# Reading a Binder Interface on a Transporter-Associated Domain, One Mutation at a Time

The surface covered here is a mixed one: oily side chains on neighboring strands, lysines at one end, and acidic residues in the nearby loops. It belongs to the transporter-associated domain-containing protein from a Gammaproteobacteria bacterium, and the sequence shown may be one domain of it. The binder is an 85-residue minibinder.

Target sequence: MDIMPQADGTFMLEGSMMIRDINRRIDWDLPTDGPKTLSGLILETAQSIPESNVGITIGPYRLETVLIKDNVVKMAKAERIELETDEEEEED

Starting binder sequence: MLERYEVTIRIPSSAAEALREVLRERLPEEWIESIRIRAGEEESDVIVRLSSEEGEEAMLKAVEVASRFARRNDGEIVSIRELPQ

The two are predicted to dock like this:
Amino acid sequence: MDIMPQADGTFMLEGSMMIRDINRRIDWDLPTDGPKTLSGLILETAQSIPESNVGITIGPYRLETVLIKDNVVKMAKAERIELETDEEEEED
Amino acid sequence: MLERYEVTIRIPSSAAEALREVLRERLPEEWIESIRIRAGEEESDVIVRLSSEEGEEAMLKAVEVASRFARRNDGEIVSIRELPQ
């Protein structure tokens, strides 16, 4: 499945994508020392299977679920929020 | 069994018809139940409903096609939901 950038700088991602693949493709640094998939990361951070879509923040990354089915996150929207410096001009 | 999904894209009104055309060109006709435009003043919602025996695959392809167009045209996918069967 491809990574799907949107005009507002966010990405639409499948929850089943491996975190390491996401990091490699869009040059992000999501944690890889726990769950292996984006869905796992979101569910571990939320500490439950939500009944409706939820958002979480991990470091400079905001992750919001878009579709949850069969107790897994199928689709999520992800964005890197500017927390660091005004010198950052490159897209991500 | 057929699975049904609805994908909604909010996009400048001037680009809504073009998005509908791209979706009809790039998606198999048999997956498309409807593509509706809810017109707004500056932005419109393009609402695509899909039906397929492999509905997640249809939904993901629609999201891929819509995301590419939206990226170039100031749009975004605002919701994805599974519809009752």

On the target, strand residues M4, P5, Q6, M12, E14, V66, L67, K69, K74 and M75 form most of the patch. Loop residues D2, A7, D8 and D70 border it. A good partner must therefore cover greasy surface and also answer charges of both signs.

All structures and outcomes here are computed, not measured: a change in binding means that a structure prediction model scored that variant's interface differently. Each variant was built on the best design so far, called the baseline. At the outset, the model could not settle on how the starting binder docked, so its contacts were unknown.

## Helix 2 and strand 4 of the binder

The first variant carried two mutations in the binder's helix 2, E56K and V63I. It was set against the baseline, and its predicted binding to the target was inferior. E56K reversed a charge, while V63I only enlarged an oily side chain. Neither protein produced a dependable docked arrangement, so contacts cannot explain the loss. The baseline stayed as it was.

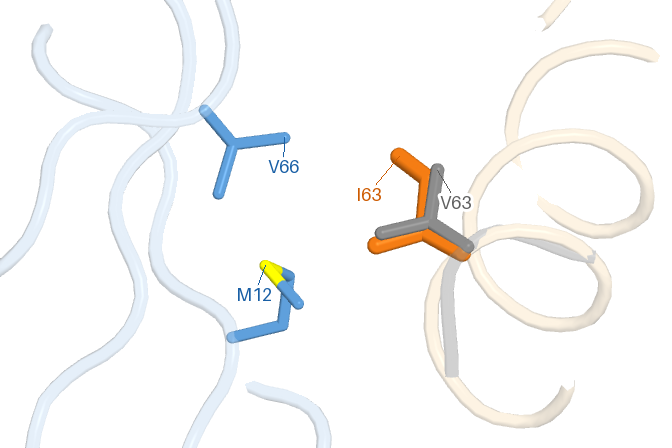
V63I in the binder, with the old side chain gray, the new one orange, and target residues M12 and V66 blue. These views use one predicted model apiece and draw its polar contacts as dashes; the text goes by what most predictions agree on, which may be fewer bonds.

The second variant combined E3A in strand 1 with E64W in helix 2. If the binder undergoes E3A and E64W, its complex with the target is predicted to form less readily. Both mutations removed a negative charge, one leaving a small side chain and the other a large aromatic one. Again no trustworthy pose emerged, and the cause stayed open. Neither mutation was kept.

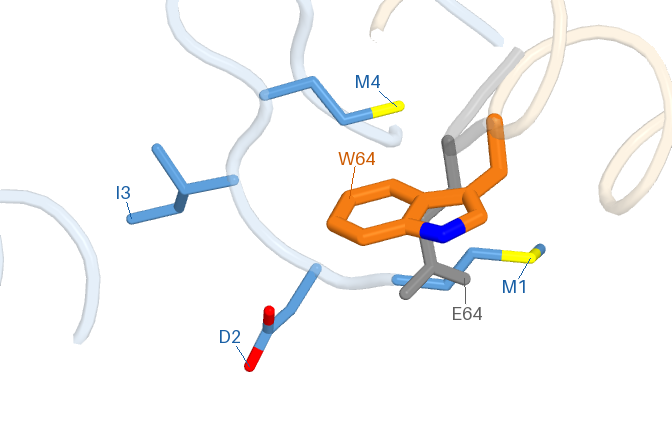
E64W in the binder, near target residues M1, D2, I3 and M4.

The third variant changed two strand 4 positions, I77H and E82D. Here's my read on I77H and E82D: probably a loss in affinity, going by the prediction. Histidine is more polar than isoleucine, and aspartate keeps glutamate's charge on a shorter side chain. With no settled contacts before or after, neither change could be blamed. The baseline was unchanged.

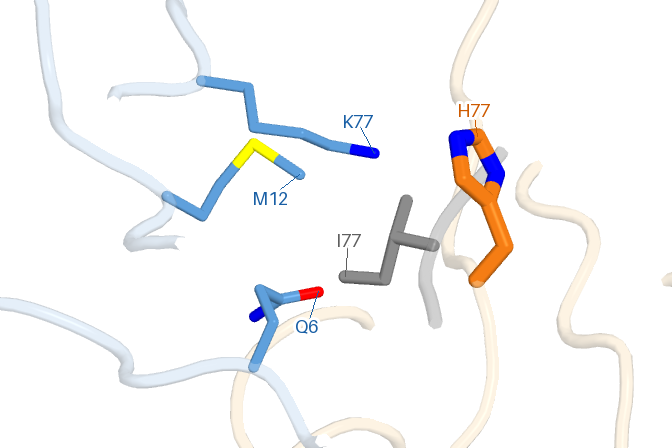
I77H in the binder, near target residues Q6, M12 and K77.

The fourth variant paired D74E, in the loop before strand 4, with E82R in that strand. Set against the baseline, it was predicted to bind the target less well. D74E preserved charge, whereas E82R reversed it. The model still offered no reliable docking, so this result too lacks an explanation from contacts. The design reverted to the baseline.

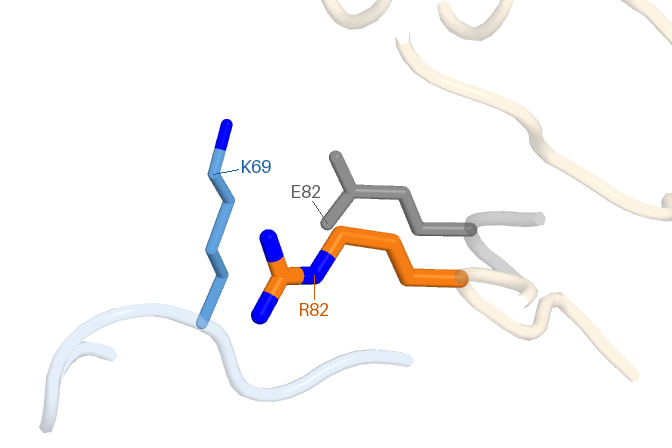
E82R in the binder, near target residue K69.

## The target's edge from P5 to D8

The fifth variant joined A70V, late in helix 2, with E76D, at the start of strand 4. If the binder undergoes A70V and E76D, its complex with the target is predicted to form about as readily. This time contacts could be read: V70 lightly brushed the target's A7, while D76 formed a salt bridge with the target's K77 but sat near D8, another acid. That attraction and repulsion may have offset each other. Neither mutation was carried forward.

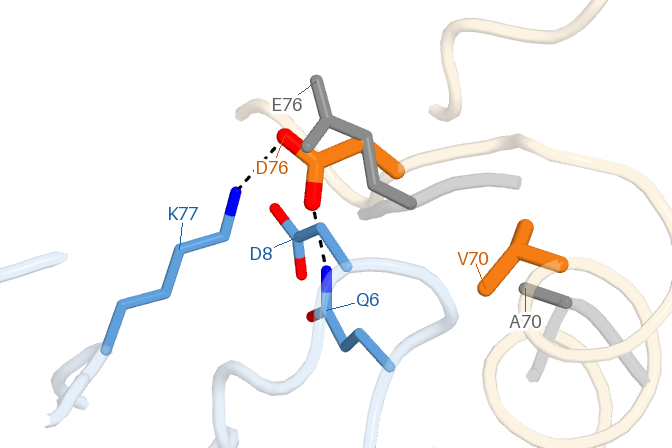
E76D and A70V in the binder, near target residues Q6, D8 and K77.

The sixth variant placed tyrosines at two positions, R71Y in helix 2 and E76Y in strand 4. Here's my read on R71Y and E76Y: probably a large gain in affinity, as modelled. Y71 lay against the target's P5 and Q6, and Y76 against D8. The starting binder's contacts were unresolved, so no direct before-and-after comparison was possible. A plausible reason is that the pair supplied broad aromatic surface while removing an acid from beside D8. Their separate shares are unknown. Both mutations joined the baseline.

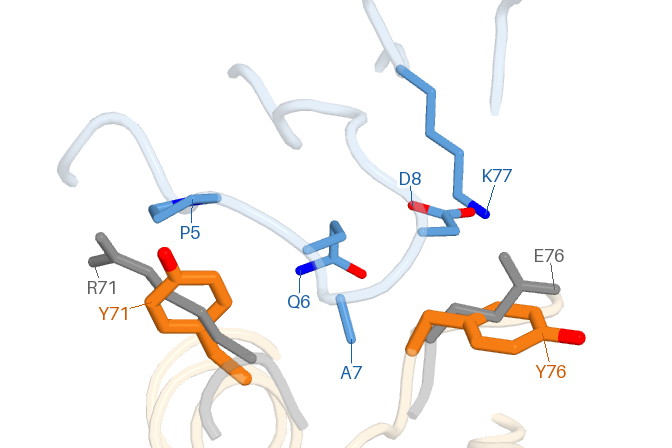
R71Y and E76Y in the binder, near target residues P5, Q6, A7, D8 and K77.

The seventh variant carried V22S in helix 1, R68A in helix 2, D74G in the loop and I77F in strand 4. It was set against the new baseline, and its predicted binding was inferior. Positions 22 and 68 made no lasting contact before or after, and residue 74 merely grazed A7 in both. F77 kept the backbone hydrogen bonds to the target's Q6 and K77 and the contact with M12, adding one with Q6. Elsewhere, G75 lost its backbone hydrogen bond with A7, Y76 its contact with D8, and I80 its contact with M75. Those losses may explain the decline, but four simultaneous changes hide the source. None was kept.

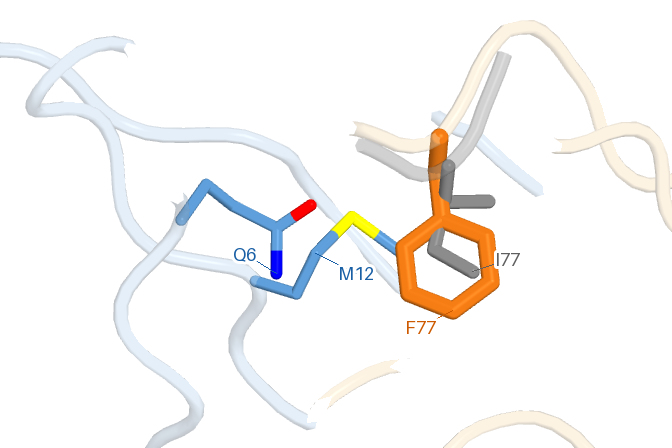
I77F in the binder, near target residues Q6 and M12.

## Helix 2 beside M4, strand 1 beside K69

The eighth variant reversed two charges, E6R in strand 1 and E64R in helix 2. If the binder undergoes E6R and E64R, its complex with the target is predicted to form about as readily. Position 6 had no lasting contact either way. E64 had only grazed the target's M4, whereas R64 rested against it and formed a salt bridge with E14, a match of opposite charges. Y76 also gained contact with Q6. Against this, L60 lost M1, and I77 lost its backbone hydrogen bond to K77, so the gains may have been cancelled. The baseline did not change.

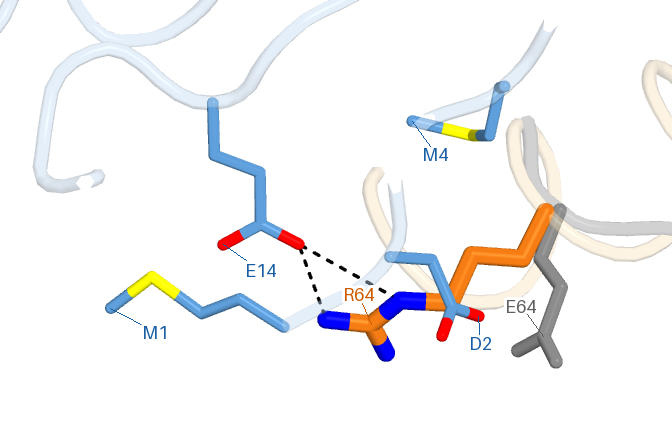
E64R in the binder, near target residues M1, D2, M4 and E14.

The ninth variant combined Y5D in strand 1 with V63F in helix 2. Here's my read on Y5D and V63F: probably a large loss in affinity, by the model's estimate. In the baseline, Y5 hydrogen-bonded to the target's K69, and V63 lightly met M1, M12 and M75. The variant had no dependable pose. Replacing tyrosine with aspartate removed an aromatic ring, and phenylalanine may have been too bulky at position 63, but the pair cannot be separated. Both mutations were dropped.

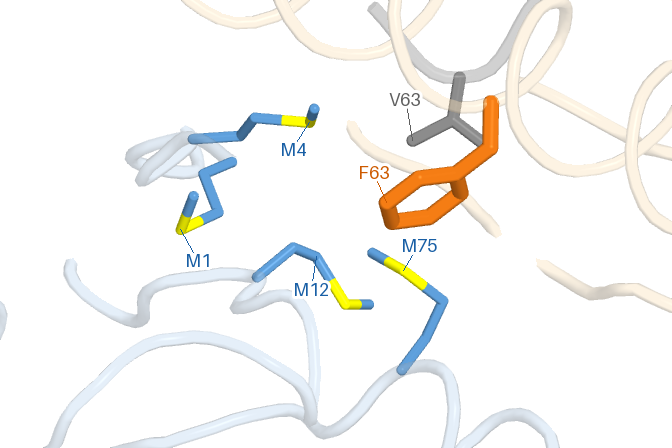
V63F in the binder, near target residues M1, M4, M12 and M75.

## From the P5 edge to the M75 strand

The tenth variant changed both tyrosines, Y71D in helix 2 and Y76A in strand 4. Set against the baseline, it was predicted to bind the target far less well. D71 still met P5 but lost Q6, and A76 only skimmed Q6 and D8, where Y76 had made firmer contact with D8. L60's contact with M1, S67's hydrogen bond to Q6 and G75's backbone bond with A7 also disappeared. Loss of aromatic surface is a likely contributor. The baseline kept both tyrosines.

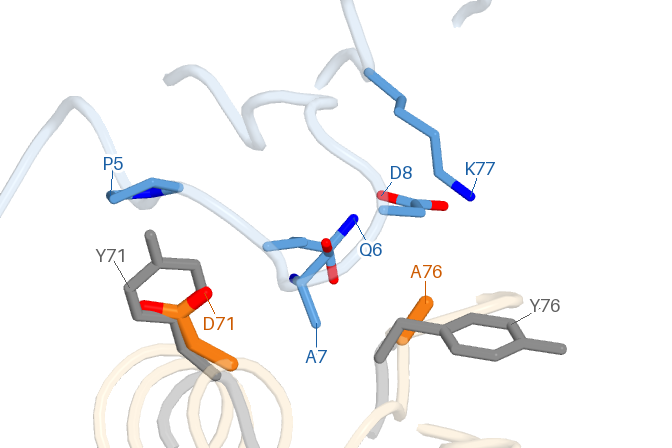
Y71D and Y76A in the binder, near target residues P5, Q6, A7, D8 and K77.

The eleventh variant carried E43V in strand 3, L60Y and E64R in helix 2, and R81E in strand 4. If the binder undergoes these four mutations, its complex with the target is predicted to form more readily. L60 had covered M1 and E14; Y60 covered E14 and M75, and its side chain hydrogen-bonded to the backbone of K74. Tyrosine can offer both an aromatic face and a polar group, which may have helped. R64 lightly met D2 and M4, Y76 gained Q6, and position 43 made no lasting contact. R81 had only grazed L67, and E81 did not hold even that. Several hydrogen bonds were lost: S67 to Q6, G75 with A7, and the I77 backbone to K77. The prediction improved despite those losses, but no single mutation can be credited. All four entered the baseline.

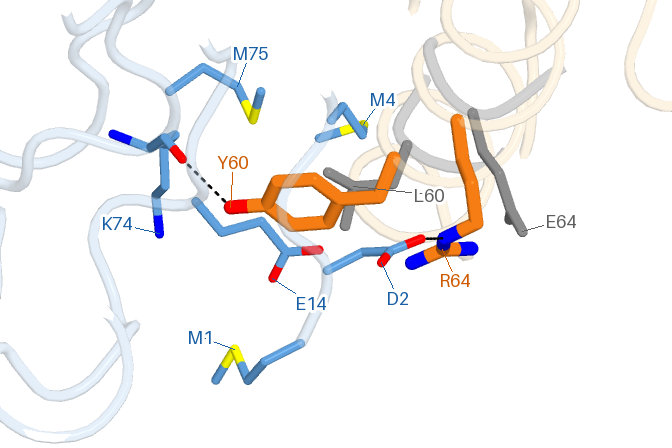
L60Y and E64R in the binder, near target residues M1, D2, M4, E14, K74 and M75.

The twelfth variant joined G75F in the loop with I80E in strand 4. Here's my read on G75F and I80E: probably a large loss in affinity, according to the model. G75 had only grazed A7, but I80 had nestled against the target's V66, L67 and M75. The variant no longer had a reliable pose. Placing a charged glutamate among oily side chains is a likely reason, though G75F may also have contributed. The baseline was retained.

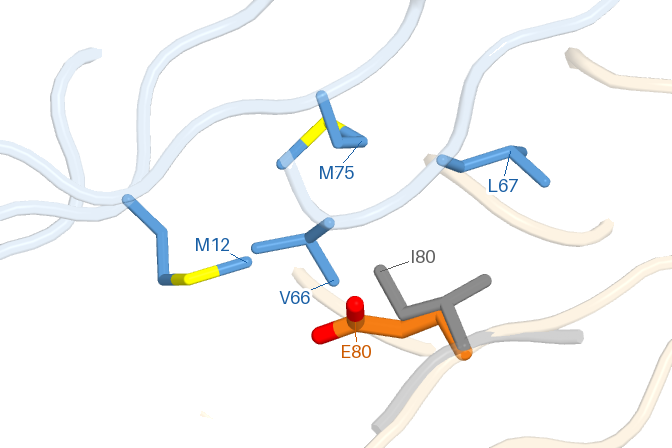
I80E in the binder, laid onto the earlier design's pose near target residues M12, V66, L67 and M75.

## From D8 across to M4

The thirteenth variant put the starting residues back at two positions, Y71R in helix 2 and Y76E in strand 4. It was set against the baseline, and its predicted binding was inferior. R71 kept its contact with P5 but lost Q6. Y76 had also covered Q6; E76 instead sat near D8, where two negative charges would be expected to repel. That fits the earlier gain when both positions became tyrosine, though the two remain linked. The tyrosines stayed.

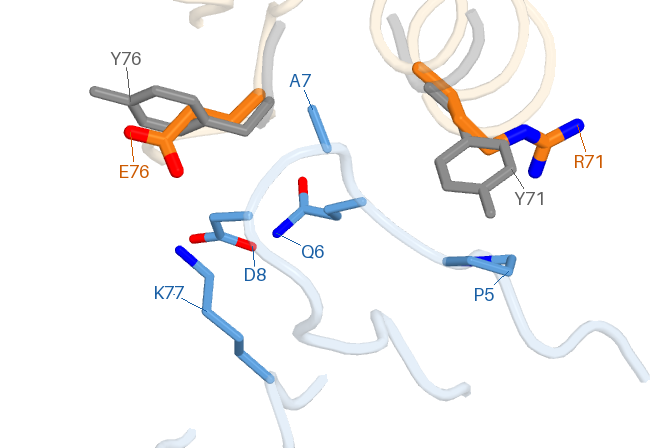
Y71R and Y76E in the binder, near target residues P5, Q6, A7, D8 and K77.

The fourteenth variant combined V63F in helix 2, D74W in the loop, and Y76T and I77D in strand 4. If the binder undergoes these mutations, its complex with the target is predicted to form much less readily. The whole pose shifted. F63 reached D2, M4, M12 and M75, where V63 had met only M4, and T76 moved from Q6 to M4. W74 lost the light touch on A7. D77 contacted Q6 and A7 and hydrogen-bonded through its side chain to A7's backbone, but it lost M12 and the backbone bond to Q6, and it lay near the like-charged D8. V78 gained contact with M4 and a backbone hydrogen bond to Q6, while Y71 lost P5 and Q6, and M59 lost L67. The new contacts evidently did not compensate in the model; the acid near D8 may be one reason. None of the four was kept.

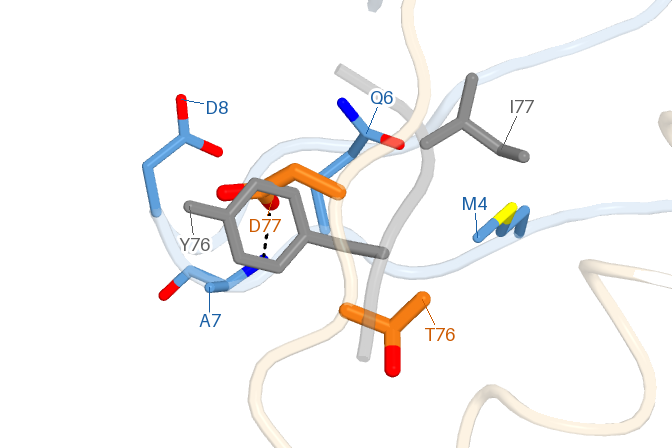
I77D and Y76T in the binder, with the old binder laid onto the new pose near target residues M4, Q6, A7 and D8.

The fifteenth variant changed two helix 2 positions, V63A and R64M. Here's my read on V63A and R64M: probably a loss in affinity, on the model's evidence. A63 only skimmed M4, which V63 had covered properly, whereas M64 strengthened contact with D2 and M4. S67 gained a side-chain hydrogen bond to P5's backbone, but I80 lost L67. Alanine's smaller oily surface may have contributed, although the paired mutation leaves that uncertain. V63 and R64 remained.

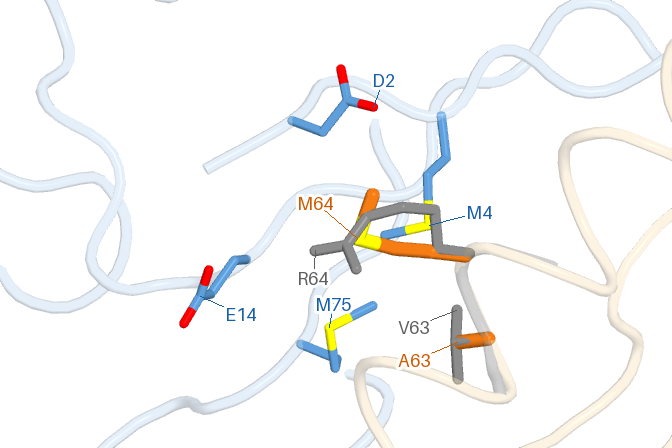
R64M and V63A in the binder, near target residues D2, M4, E14 and M75.

## From K69 back to D8

The sixteenth variant paired A70F in helix 2 with E82Q in strand 4. Set against the baseline, it was predicted to bind the target far less well. F70 grazed P5 and Q6, which A70 had not reached, while Y71 lost its contact with Q6. Q82 still lay against K69 but, being neutral, could not keep E82's salt bridge. E56 picked up a salt bridge with K69, and G75 regained its backbone bond with A7, yet the prediction still fell sharply. The split between the two mutations is unknown. Neither was adopted.

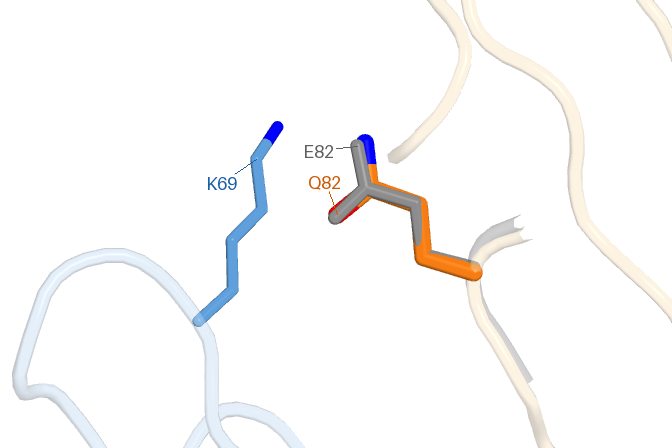
E82Q in the binder, near target residue K69.

The seventeenth variant carried Y5Q in strand 1, R64E and Y71N in helix 2, and S79L in strand 4. If the binder undergoes these four mutations, its complex with the target is predicted to form much less readily. In the baseline, Y5 lay over L67 and hydrogen-bonded to K69, Y71 covered P5 and Q6, and R64 lightly met D2 and M4. S79 made no lasting contact. The variant had no trustworthy pose. Losing two aromatic rings at once is a reasonable explanation, but not an isolated one. The baseline held.

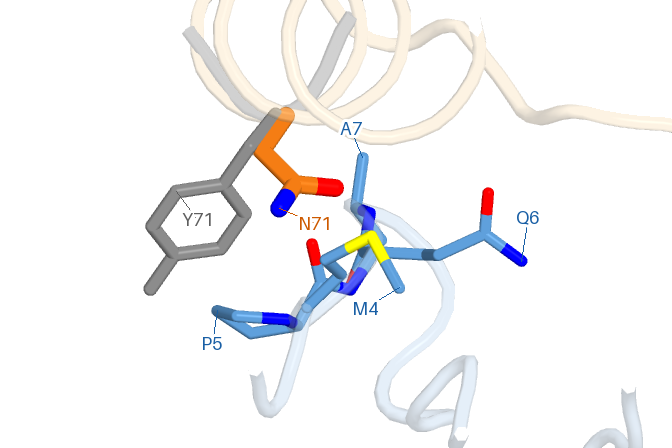
Y71N in the binder, laid onto the earlier design's pose near target residues M4, P5, Q6 and A7.

The eighteenth variant changed two acids, E3L in strand 1 and E82Q in strand 4. Here's my read on E3L and E82Q: probably a large loss in affinity, as computed. Both glutamates had formed salt bridges with the target's K69. L3 only grazed that lysine, and Q82 lost it entirely. Y5 also lost its hydrogen bond to K69, Y76 its contact with Q6, and I80 its contact with L67, while G75 regained a backbone bond with A7. Removing two negative charges beside a lysine probably weakened this end. Both glutamates were retained.

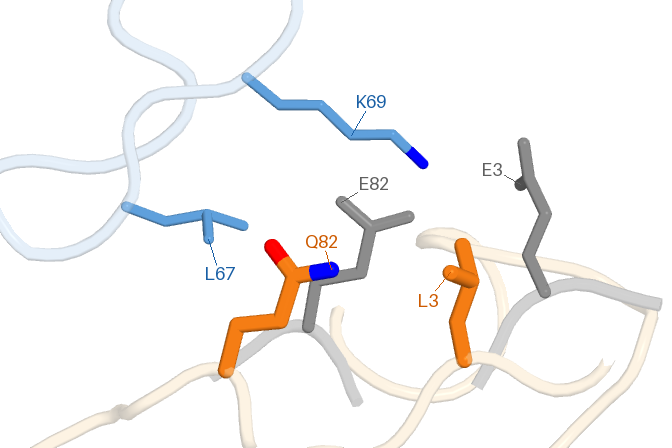
E82Q and E3L in the binder, near target residues L67 and K69.

The nineteenth variant joined R72E in helix 2 with Y76L in strand 4. It was set against the baseline, and its predicted binding was superior. Position 72 made no lasting contact in either design. Y76 had covered only Q6, whereas L76 reached Q6, A7 and D8. R64 also gained M4, while I77 lost M12. Leucine's compact, uncharged side chain may suit this edge, but R72E was present too, so the credit remains shared. Both mutations entered the baseline.

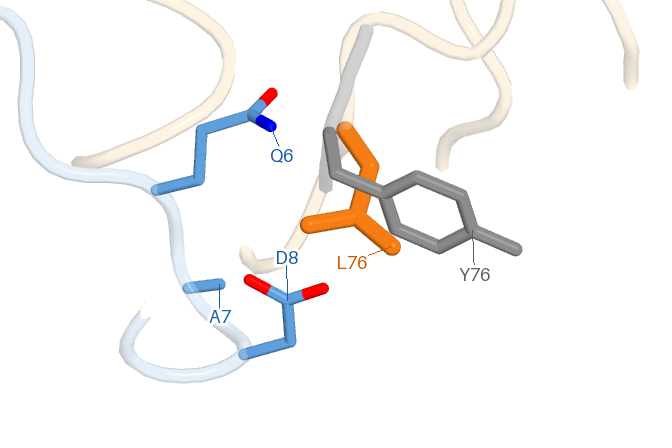
Y76L in the binder, near target residues Q6, A7 and D8.

This last variant was the best design overall, with predicted binding far better than the starting binder's and a confident modelled interface. It combined E43V, L60Y, E64R, R71Y, R72E, E76L and R81E.

Final binder sequence: MLERYEVTIRIPSSAAEALREVLRERLPEEWIESIRIRAGEEVSDVIVRLSSEEGEEAMYKAVRVASRFAYENDGLIVSIEELPQ

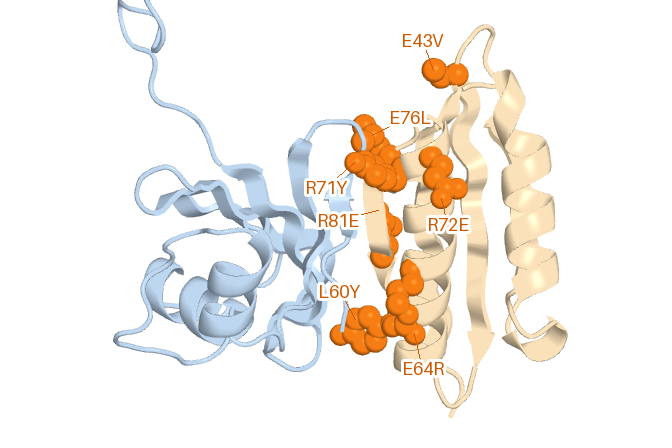
The whole final complex, with the target pale blue, the binder pale orange, and side chains that differ from the start shown as orange spheres.

## What this target wants from a binder

At the K69 end, the predictions favored acids at binder positions 3 and 82, both of which formed salt bridges with that lysine in the final model. Every replacement tried at either position came with a loss, always alongside another mutation. Y5 lay over L67 nearby, and its two polar replacements also accompanied large losses.

Across the middle, the predictions favored oily side chains. I80 covered V66, L67 and M75, and the one charged replacement coincided with loss of the pose. V63 met M4; smaller and larger alternatives all appeared in weaker variants, so a medium-sized side chain looks safest. Y60 met E14 and M75 and hydrogen-bonded to K74's backbone. R64 covered M4 and paired with E14, though its benefit was never isolated.

At the P5 to D8 edge, the predictions favored tyrosine at position 71; aspartate, arginine and asparagine there all came with losses. Position 76 seemed to favor an uncharged side chain with enough oily surface, with leucine in the best design and tyrosine before it. Alanine and threonine appeared in much weaker variants. Acids near D8 are best avoided: they brought no gain at position 76 and accompanied a large loss at position 77. Isoleucine at 77 kept a backbone hydrogen bond to Q6, and none of its replacements helped.

Most variants changed several residues together, so these are computed preferences, not proven rules. Testing single mutations, and then measuring binding, would show which of them hold.